Mutational analysis of a minibinder against a DinB-like protein

A lone arginine supplied the only positive charge in the site studied here, on a DinB-like domain-containing protein from Bacillales. It stood at one end of a largely hydrophobic helical surface, beside loops rich in tyrosine.

The target sequence was: MKSEKIDFYFHKLQQQREAFYHKLSINEIGAWVKPKPDKWSVGETLYHLVLMVRMFRRFSGLYIPVMTPVAHLRKNKAYQTEIHDIYKEYNQKKRKPMKAPFVIDPPAELENKRSIEEIKKMLEEETNQLISLTSHVDERIAGQIYYPDPIAHYPNLIQCIHLLAIHENHHYKLVEEYFDMGI

The starting design, a helical minibinder of 63 residues, was: MDFTEFMKLAIQEAKEEENYVFADAMQEALDAWQDTDDPDEKRFFKRVGLKLYEIFKMYLAAQ

Co-folded model of the target and the binder:
């Protein structure tokens, strides 16, 4: 990983997942149990995260190569490497911090189509592909590749990886709250 | 339509959509294209500008 900040945020994201999986295990939370009729199960929550990472990876696969020349023209400009937690302001009105082609709600009857272990594997695979995609991007270049997300105030690539960690942790905390885990 | 005229219209379209990230990126590609006399660099930044517009249109269609 050429960018230490991108590497740091991927490590943070993976640590949060490992901690969440551990909490699920010790609290014996069923993957497909809904805490309330209008709330997602653990499986649905994790699949939502798969769709978010996949969408970002697919867009970034095209976007990064095209924006890299533009970012080189900007390489001496200041850039931010952190993003504030804006999720609370937009949680009820927006279901994603970045614009996407479709609502990324999990599909109906997901438990009939996927096991929880498959979904965890999908999340790991999408993340590893995103790590590979970003691994050769110099940090000063990554800091100048701005994404067209007005809700997140046009974050650069470094901030987008930080935002992925924030978004996933937000969902982990919602699940922990709804299932009253480890208070 | 020549590249300059096309990109000016593309930039205006992105601004009308309030998509300033694409508008600014396309403007920088156009400026880099205008500022160089090297034919290989001109060809490269022209491709960058046109590809940015293609991605912008895909982004709009996906909303």
């Amino acid at each position: 990983m050429k960018s230490e900040k991108i590497d740091f945020y991927f490590h943070k994201l993976q640590q949060q997942r490992e901690a969440f999986y551990h909490k699920l295990s010790i609290n014996e939370i069923g993957a497909w149990v809904k805490p309330k009729p209008d709330k997602w199960s653990v499986g649905e929550t994790l699949y939502h995260l798969v769709l978010m990472v996949r969408m970002f990876r697919r867009f970034s696969g095209l976007y990064i190569p095209v924006m890299t020349p533009v970012a080189h023209l900007r390489k001496n400009k200041a850039y931010q490497t952190e993003i504030h937690d804006i999720y609370k302001e937009y949680n009820q009105k927006k279901r994603k911090p970045m614009k996407a082609p479709f609502v990324i709600d999990p599909p109906a009857e997901l438990e009939n189509k996927r096991s929880i272990e498959e979904i965890k594997k999908m999340l790991e695979e999408e993340t590893n592909q995103l790590i590979s995609l970003t691994s050769h991007v110099d940090e000063r270049i990554a800091g100048q590749i701005y994404y067209p997300d007005p809700i997140a105030h046009y974050p650069n690539l470094i901030q987008c990886i930080h935002l992925l960690a924030i978004h996933e942790n937000h969902h982990y905390k919602l699940v922990e709250e709804y299932f009253d885990m480890g208070i | 339509m020549d590249f300059t005229e096309f990109m000016k219209l593309a930039i205006q379209e992105a601004k009308e959509e309030e998509n300033y990230v694409f508008a600014d990126a396309m403007q920088e590609a156009l400026d880099a294209w205008q500022d160089t006399d090297d034919p290989d660099e001109k060809r490269f930044f022209k491709r960058v500008g046109l590809k940015l517009y293609e991605i912008f249109k895909m982004y709009l269609a996906a909303q």

All structures and binding changes came from a model's prediction of each complex, and none was measured. Each round made one mutation in the current lead, the best design so far, and was judged against it.

Round 1 made A25L in helix 2 of the starting design, which could not be placed reliably on the target, leaving the alanine's contacts unknown. Predicted binding was weaker. The variant's placement was also uncertain, so no contact explained the result.

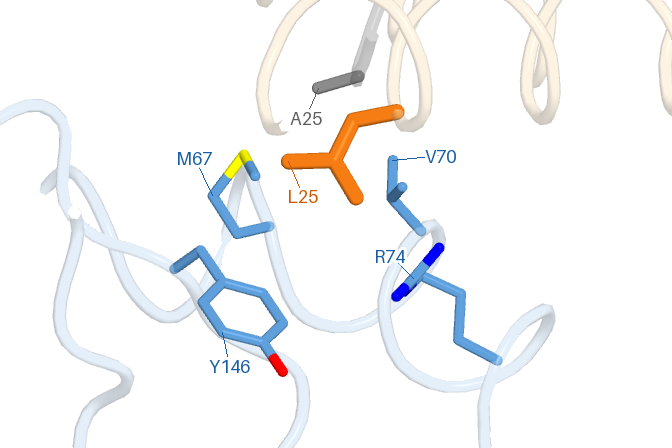
Binder mutation A25L, with the old side chain in gray, the new one in orange, and target M67, V70, R74 and Y146 in blue. Only one of the repeated predictions is pictured each time, with dashes for its possible hydrogen bonds; a bond that most other predictions lack is treated as absent in the text.

Round 2 tried L52M in helix 3, where the leucine likewise had no assignable partners. The predicted effect was negative. With the more flexible methionine the complex remained unresolved, as did the cause.

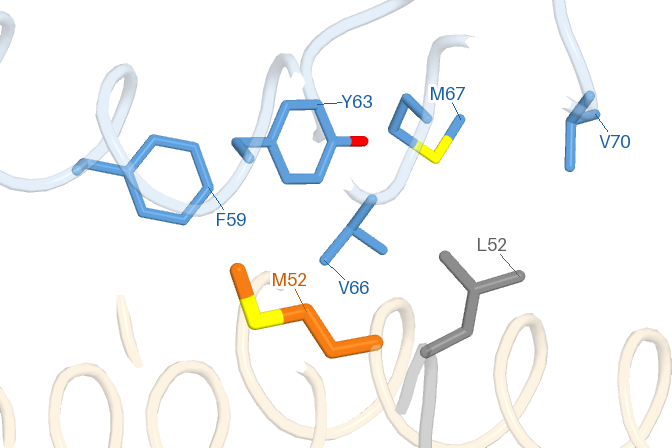
Binder mutation L52M with target F59, Y63, V66, M67 and V70.

In round 3, A62T replaced an alanine of unknown contacts near the end of helix 3. Predicted binding was essentially unchanged. The threonine brought no clearer placement and was not kept.

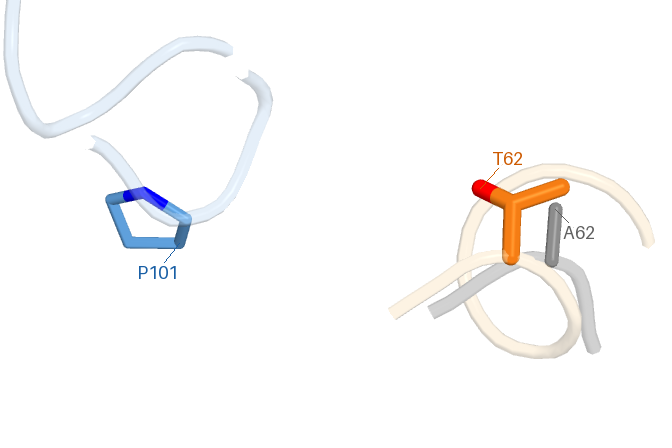
Binder mutation A62T with target P101.

Round 4 introduced E28Q in helix 2, neutralizing a glutamate whose partners were also undefined. Binding was predicted to be weaker. The lost charge may have mattered, but neither complex was dependable enough to show how.

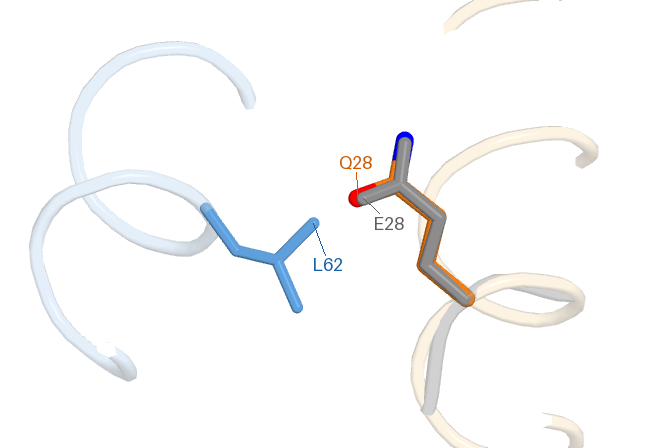
Binder mutation E28Q with target L62, the old binder superimposed on the new pose.

Round 5 made E18P in the loop between the binder's first two helices, again without known contacts for the glutamate. Predicted binding was stronger, and the variant became the current lead. The binder could now be placed, although the proline made no consistent contact with the target. Because proline restricts backbone rotation, it may have helped indirectly by stiffening the loop.

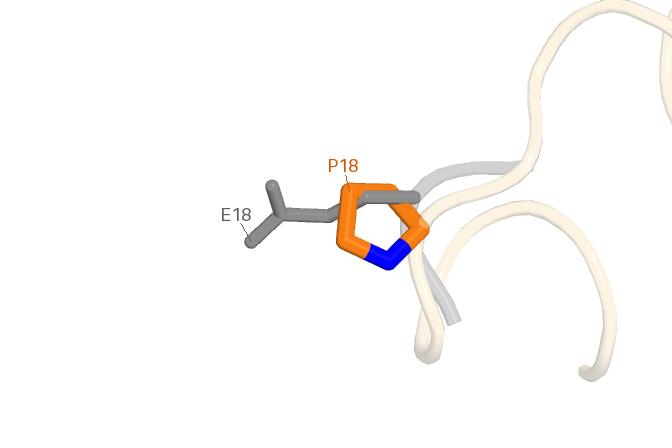
Binder mutation E18P, with no target residue near enough to draw.

In round 6, L9E changed a helix 1 leucine that had no regular partner on the target. The predicted effect was strongly negative, and the binder's position became uncertain again. The leucine may have supported the binder's own helical packing, a role poorly suited to a charged side chain.

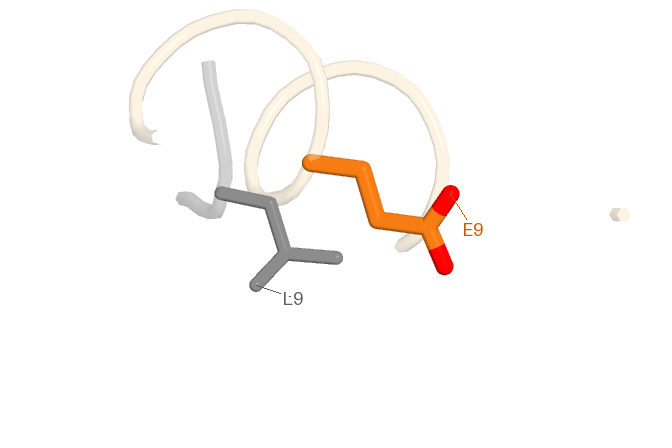
Binder mutation L9E, with no target residue within drawing range.

Round 7 tested Y59F in helix 3. The binder's tyrosine lay against target P148 and formed a hydrogen bond to its backbone. Predicted binding weakened. Phenylalanine still touched P148, but the hydrogen bond was gone, and binder L52 lost contact with target M67. Removing the hydroxyl apparently gave up an interaction with nothing in return.

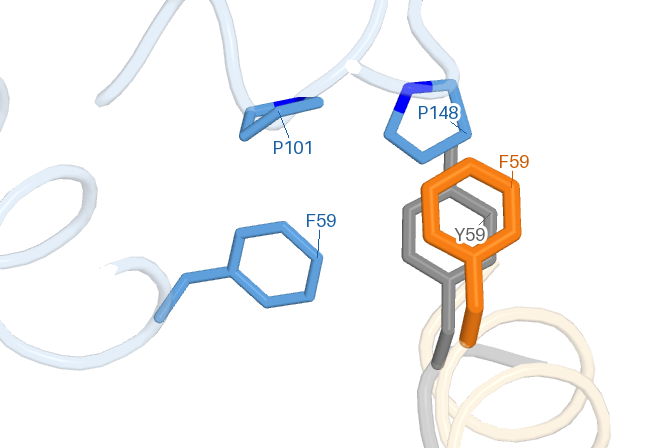
Binder mutation Y59F with target F59, P101 and P148.

Round 8 tested Y59W, replacing the same tyrosine that packed and hydrogen-bonded at target P148. The predicted effect was positive, and Y59W joined E18P in the current lead. Tryptophan also lacked the hydrogen bond, but it reached target F59 as well as P148. Its broader ring system probably buried enough extra nonpolar surface to repay that loss, which phenylalanine could not do.

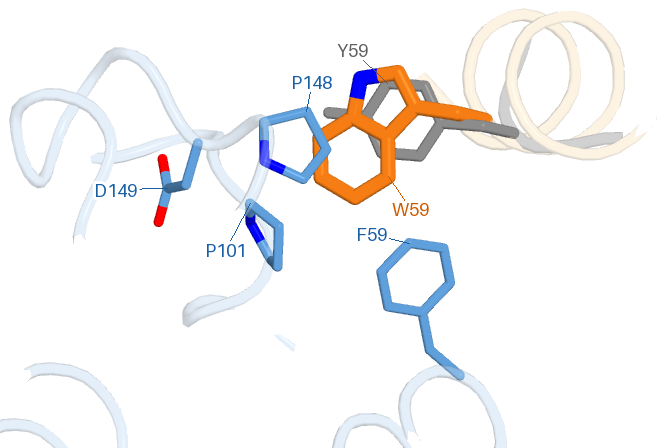
Binder mutation Y59W with target F59, P101, P148 and D149.

In round 9, M58D altered the neighboring methionine, which rested on target L62. Predicted binding was much weaker, and the variant had no reliable placement. A short, charged aspartate was probably a poor partner for leucine, and it may also have destabilized helix 3.

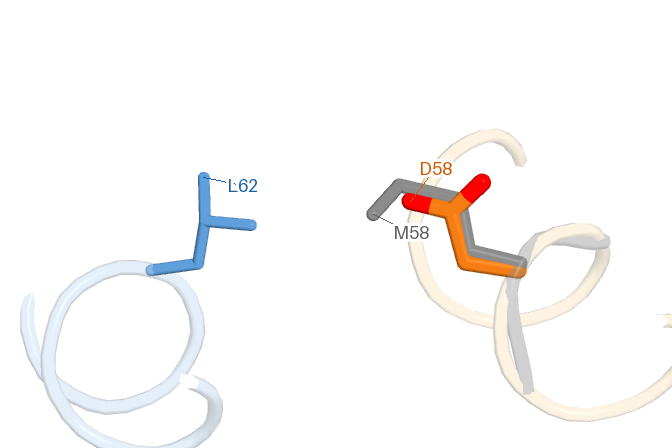
Binder mutation M58D with target L62, the variant superimposed on the earlier design's pose.

Round 10 made E28D in helix 2. In the current lead, this glutamate lay against target V70 and R74 and formed a salt bridge with the arginine. Predicted binding became much stronger, and the mutation was carried forward. Aspartate kept the salt bridge while giving up the packing on both residues. Being one methylene shorter, it may have held the charge near R74 with less crowding or a smaller loss of flexibility. A role for that charge also fitted the earlier setback with neutral glutamine.

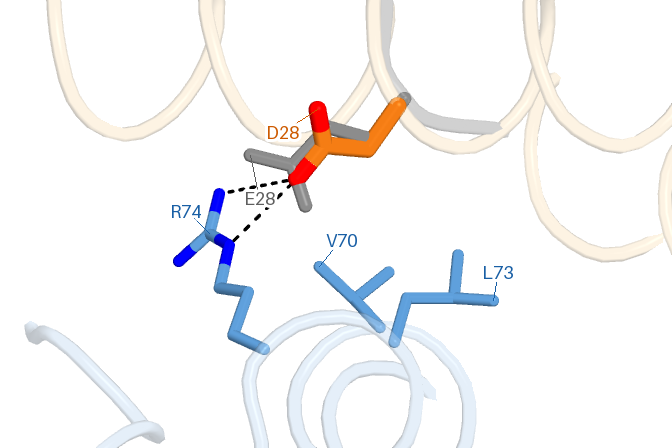
Binder mutation E28D with target V70, L73 and R74.

Round 11 applied D28L to the aspartate now paired with target R74. The predicted effect was large and negative. Leucine touched target V70 and R74 but could form no salt bridge. Elsewhere, binder P18 gained contacts with target P150 and Y154, and binder A25 with target V70, while binder N19 lost its hydrogen bond to the backbone of target P148. The added packing seemed a poor substitute for the charge pair.

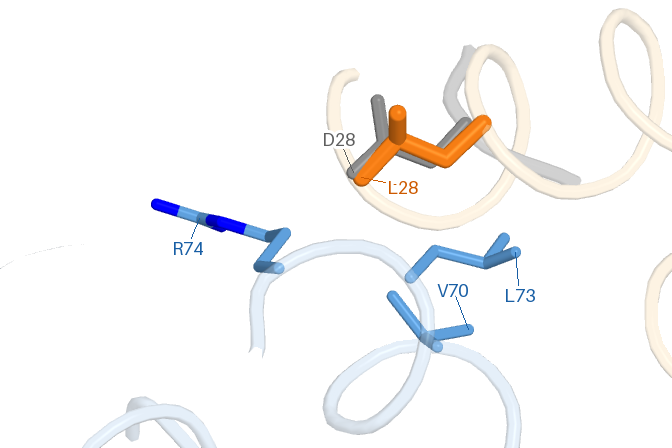
Binder mutation D28L with target V70, L73 and R74.

In round 12, W59P replaced the helix 3 tryptophan that spanned target F59 and P148. Binding was predicted to be far weaker. Proline found no lasting partner, and the hydrogen bond from binder N19 disappeared. Besides removing the aromatic surface, proline probably disturbed the helix, since it lacks the backbone amide hydrogen that helical bonding requires.

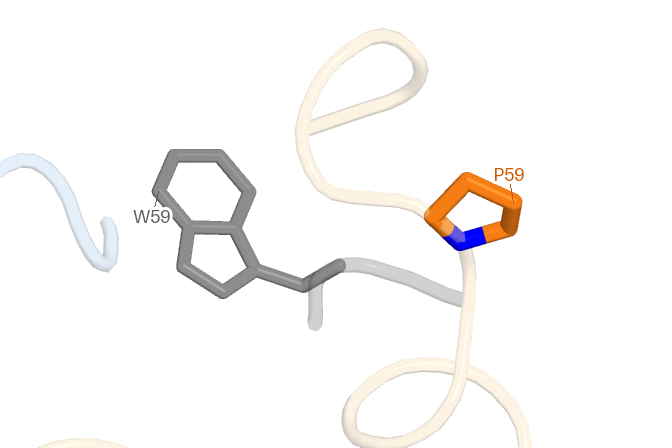
Binder mutation W59P, the old binder superimposed on the new pose, with no target residue near enough to draw.

Round 13 made V21L early in helix 2, where the valine nestled among target Y146, Y147, P148 and Y154. Predicted binding weakened sharply, and the complex could no longer be modelled with confidence. Both side chains were hydrophobic, so shape was the likely cause, with the longer leucine overfilling the space against the target's loops.

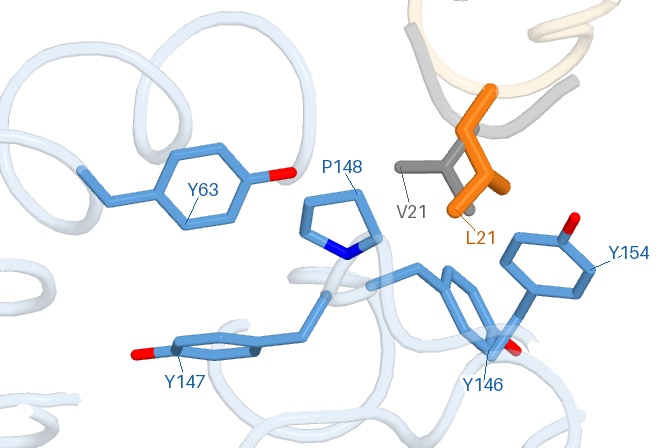
Binder mutation V21L with target Y63, Y146, Y147, P148 and Y154.

Round 14 introduced A25I one helical turn along, at an alanine that touched target M67. A strongly negative predicted effect followed, with no trustworthy placement for the variant. Together with A25L, this suggested that helix 2 approached the target too closely here to admit a bulky side chain.

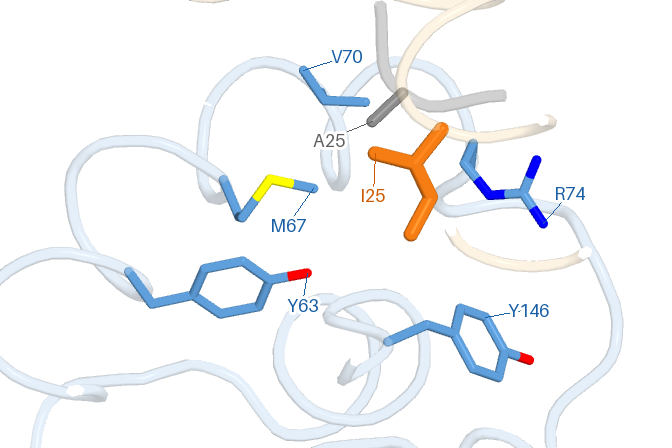
Binder mutation A25I with target Y63, M67, V70, R74 and Y146.

In round 15, K51L changed a helix 3 lysine that leaned on target V66. Predicted binding was far weaker. Leucine still touched V66, although the distant hydrogen bond from binder N19 was lost. The local contacts did not explain so large a decline; a shift in how the binder sat was one possibility.

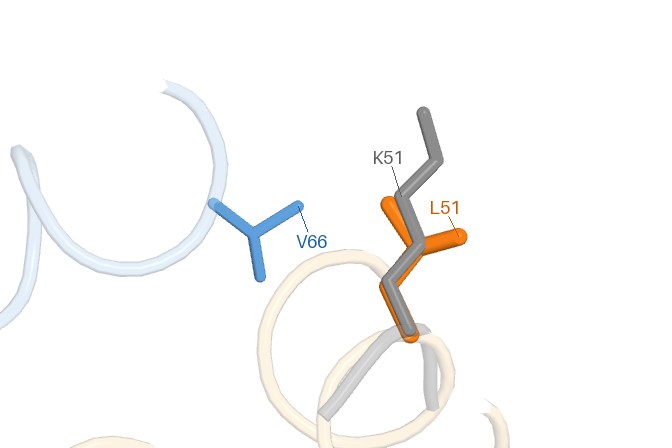
Binder mutation K51L with target V66.

Round 16 made N19G, removing the loop asparagine that hydrogen-bonded to the backbone of target P148. The predicted effect was about neutral, and the current lead was retained. Glycine had no consistent target contact, and binder M58 parted from target L62. Meanwhile binder P18 reached target P150 and Y154, and binder A25 reached target V70. Either these gains offset the losses or the hydrogen bond contributed little, so its disappearance in earlier rounds could not be assumed to explain those declines.

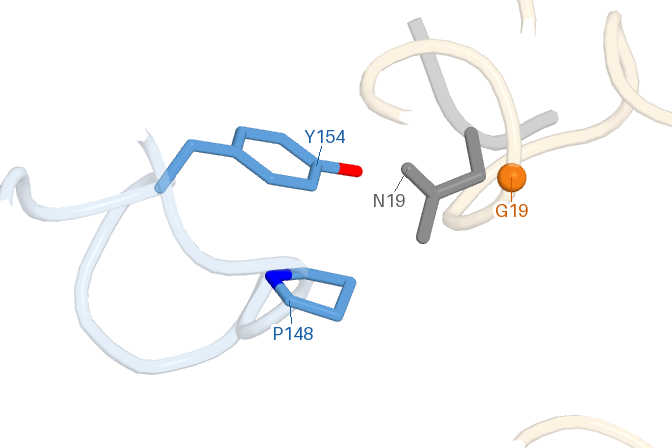
Binder mutation N19G with target P148 and Y154.

The best design overall carried E18P, E28D and Y59W, with a confidently modelled interface and much stronger predicted binding than the start. Its sequence was: MDFTEFMKLAIQEAKEEPNYVFADAMQDALDAWQDTDDPDEKRFFKRVGLKLYEIFKMWLAAQ

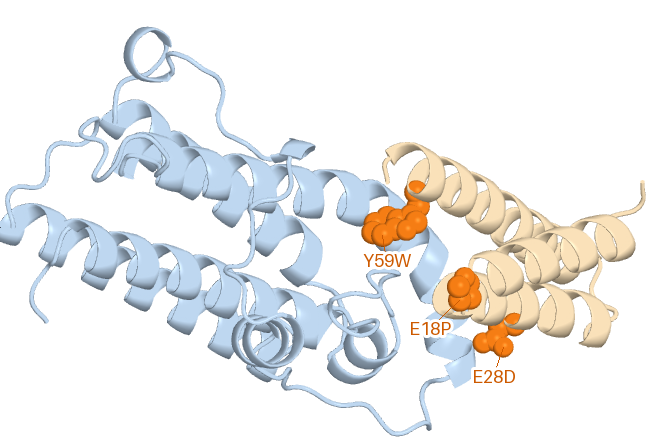
The whole final complex, with the target in pale blue, the binder in pale orange, and side chains that differ from the start as orange spheres.

Taken together, the predictions favored a broad hydrophobic face with one well-placed negative charge. On binder helix 3, I55 met target F59, L62, Y63 and V66, while L52 covered target V66 and M67. Binder F44 and V48 lay on target P69, binder A32 and F45 on target L73, and binder F22 joined target Y63 to P148. These roles rested on the modelled structure, as only L52 among them was mutated.

At the other tested interface positions of the binder, the predictions favored a short acid at 28 facing target R74, tryptophan at 59 across target F59 and P148, a compact valine at 21 against the tyrosine-rich loops, and a small alanine at 25 beside target M67. They also favored keeping methionine at 58 and lysine at 51, with proline at 18 and leucine at 9 as likely structural supports, while position 19 tolerated glycine. They disfavored added bulk at 21 or 25, loss of charge at 28 or 51, an acid at 9 or 58, methionine at 52, and phenylalanine or proline at 59.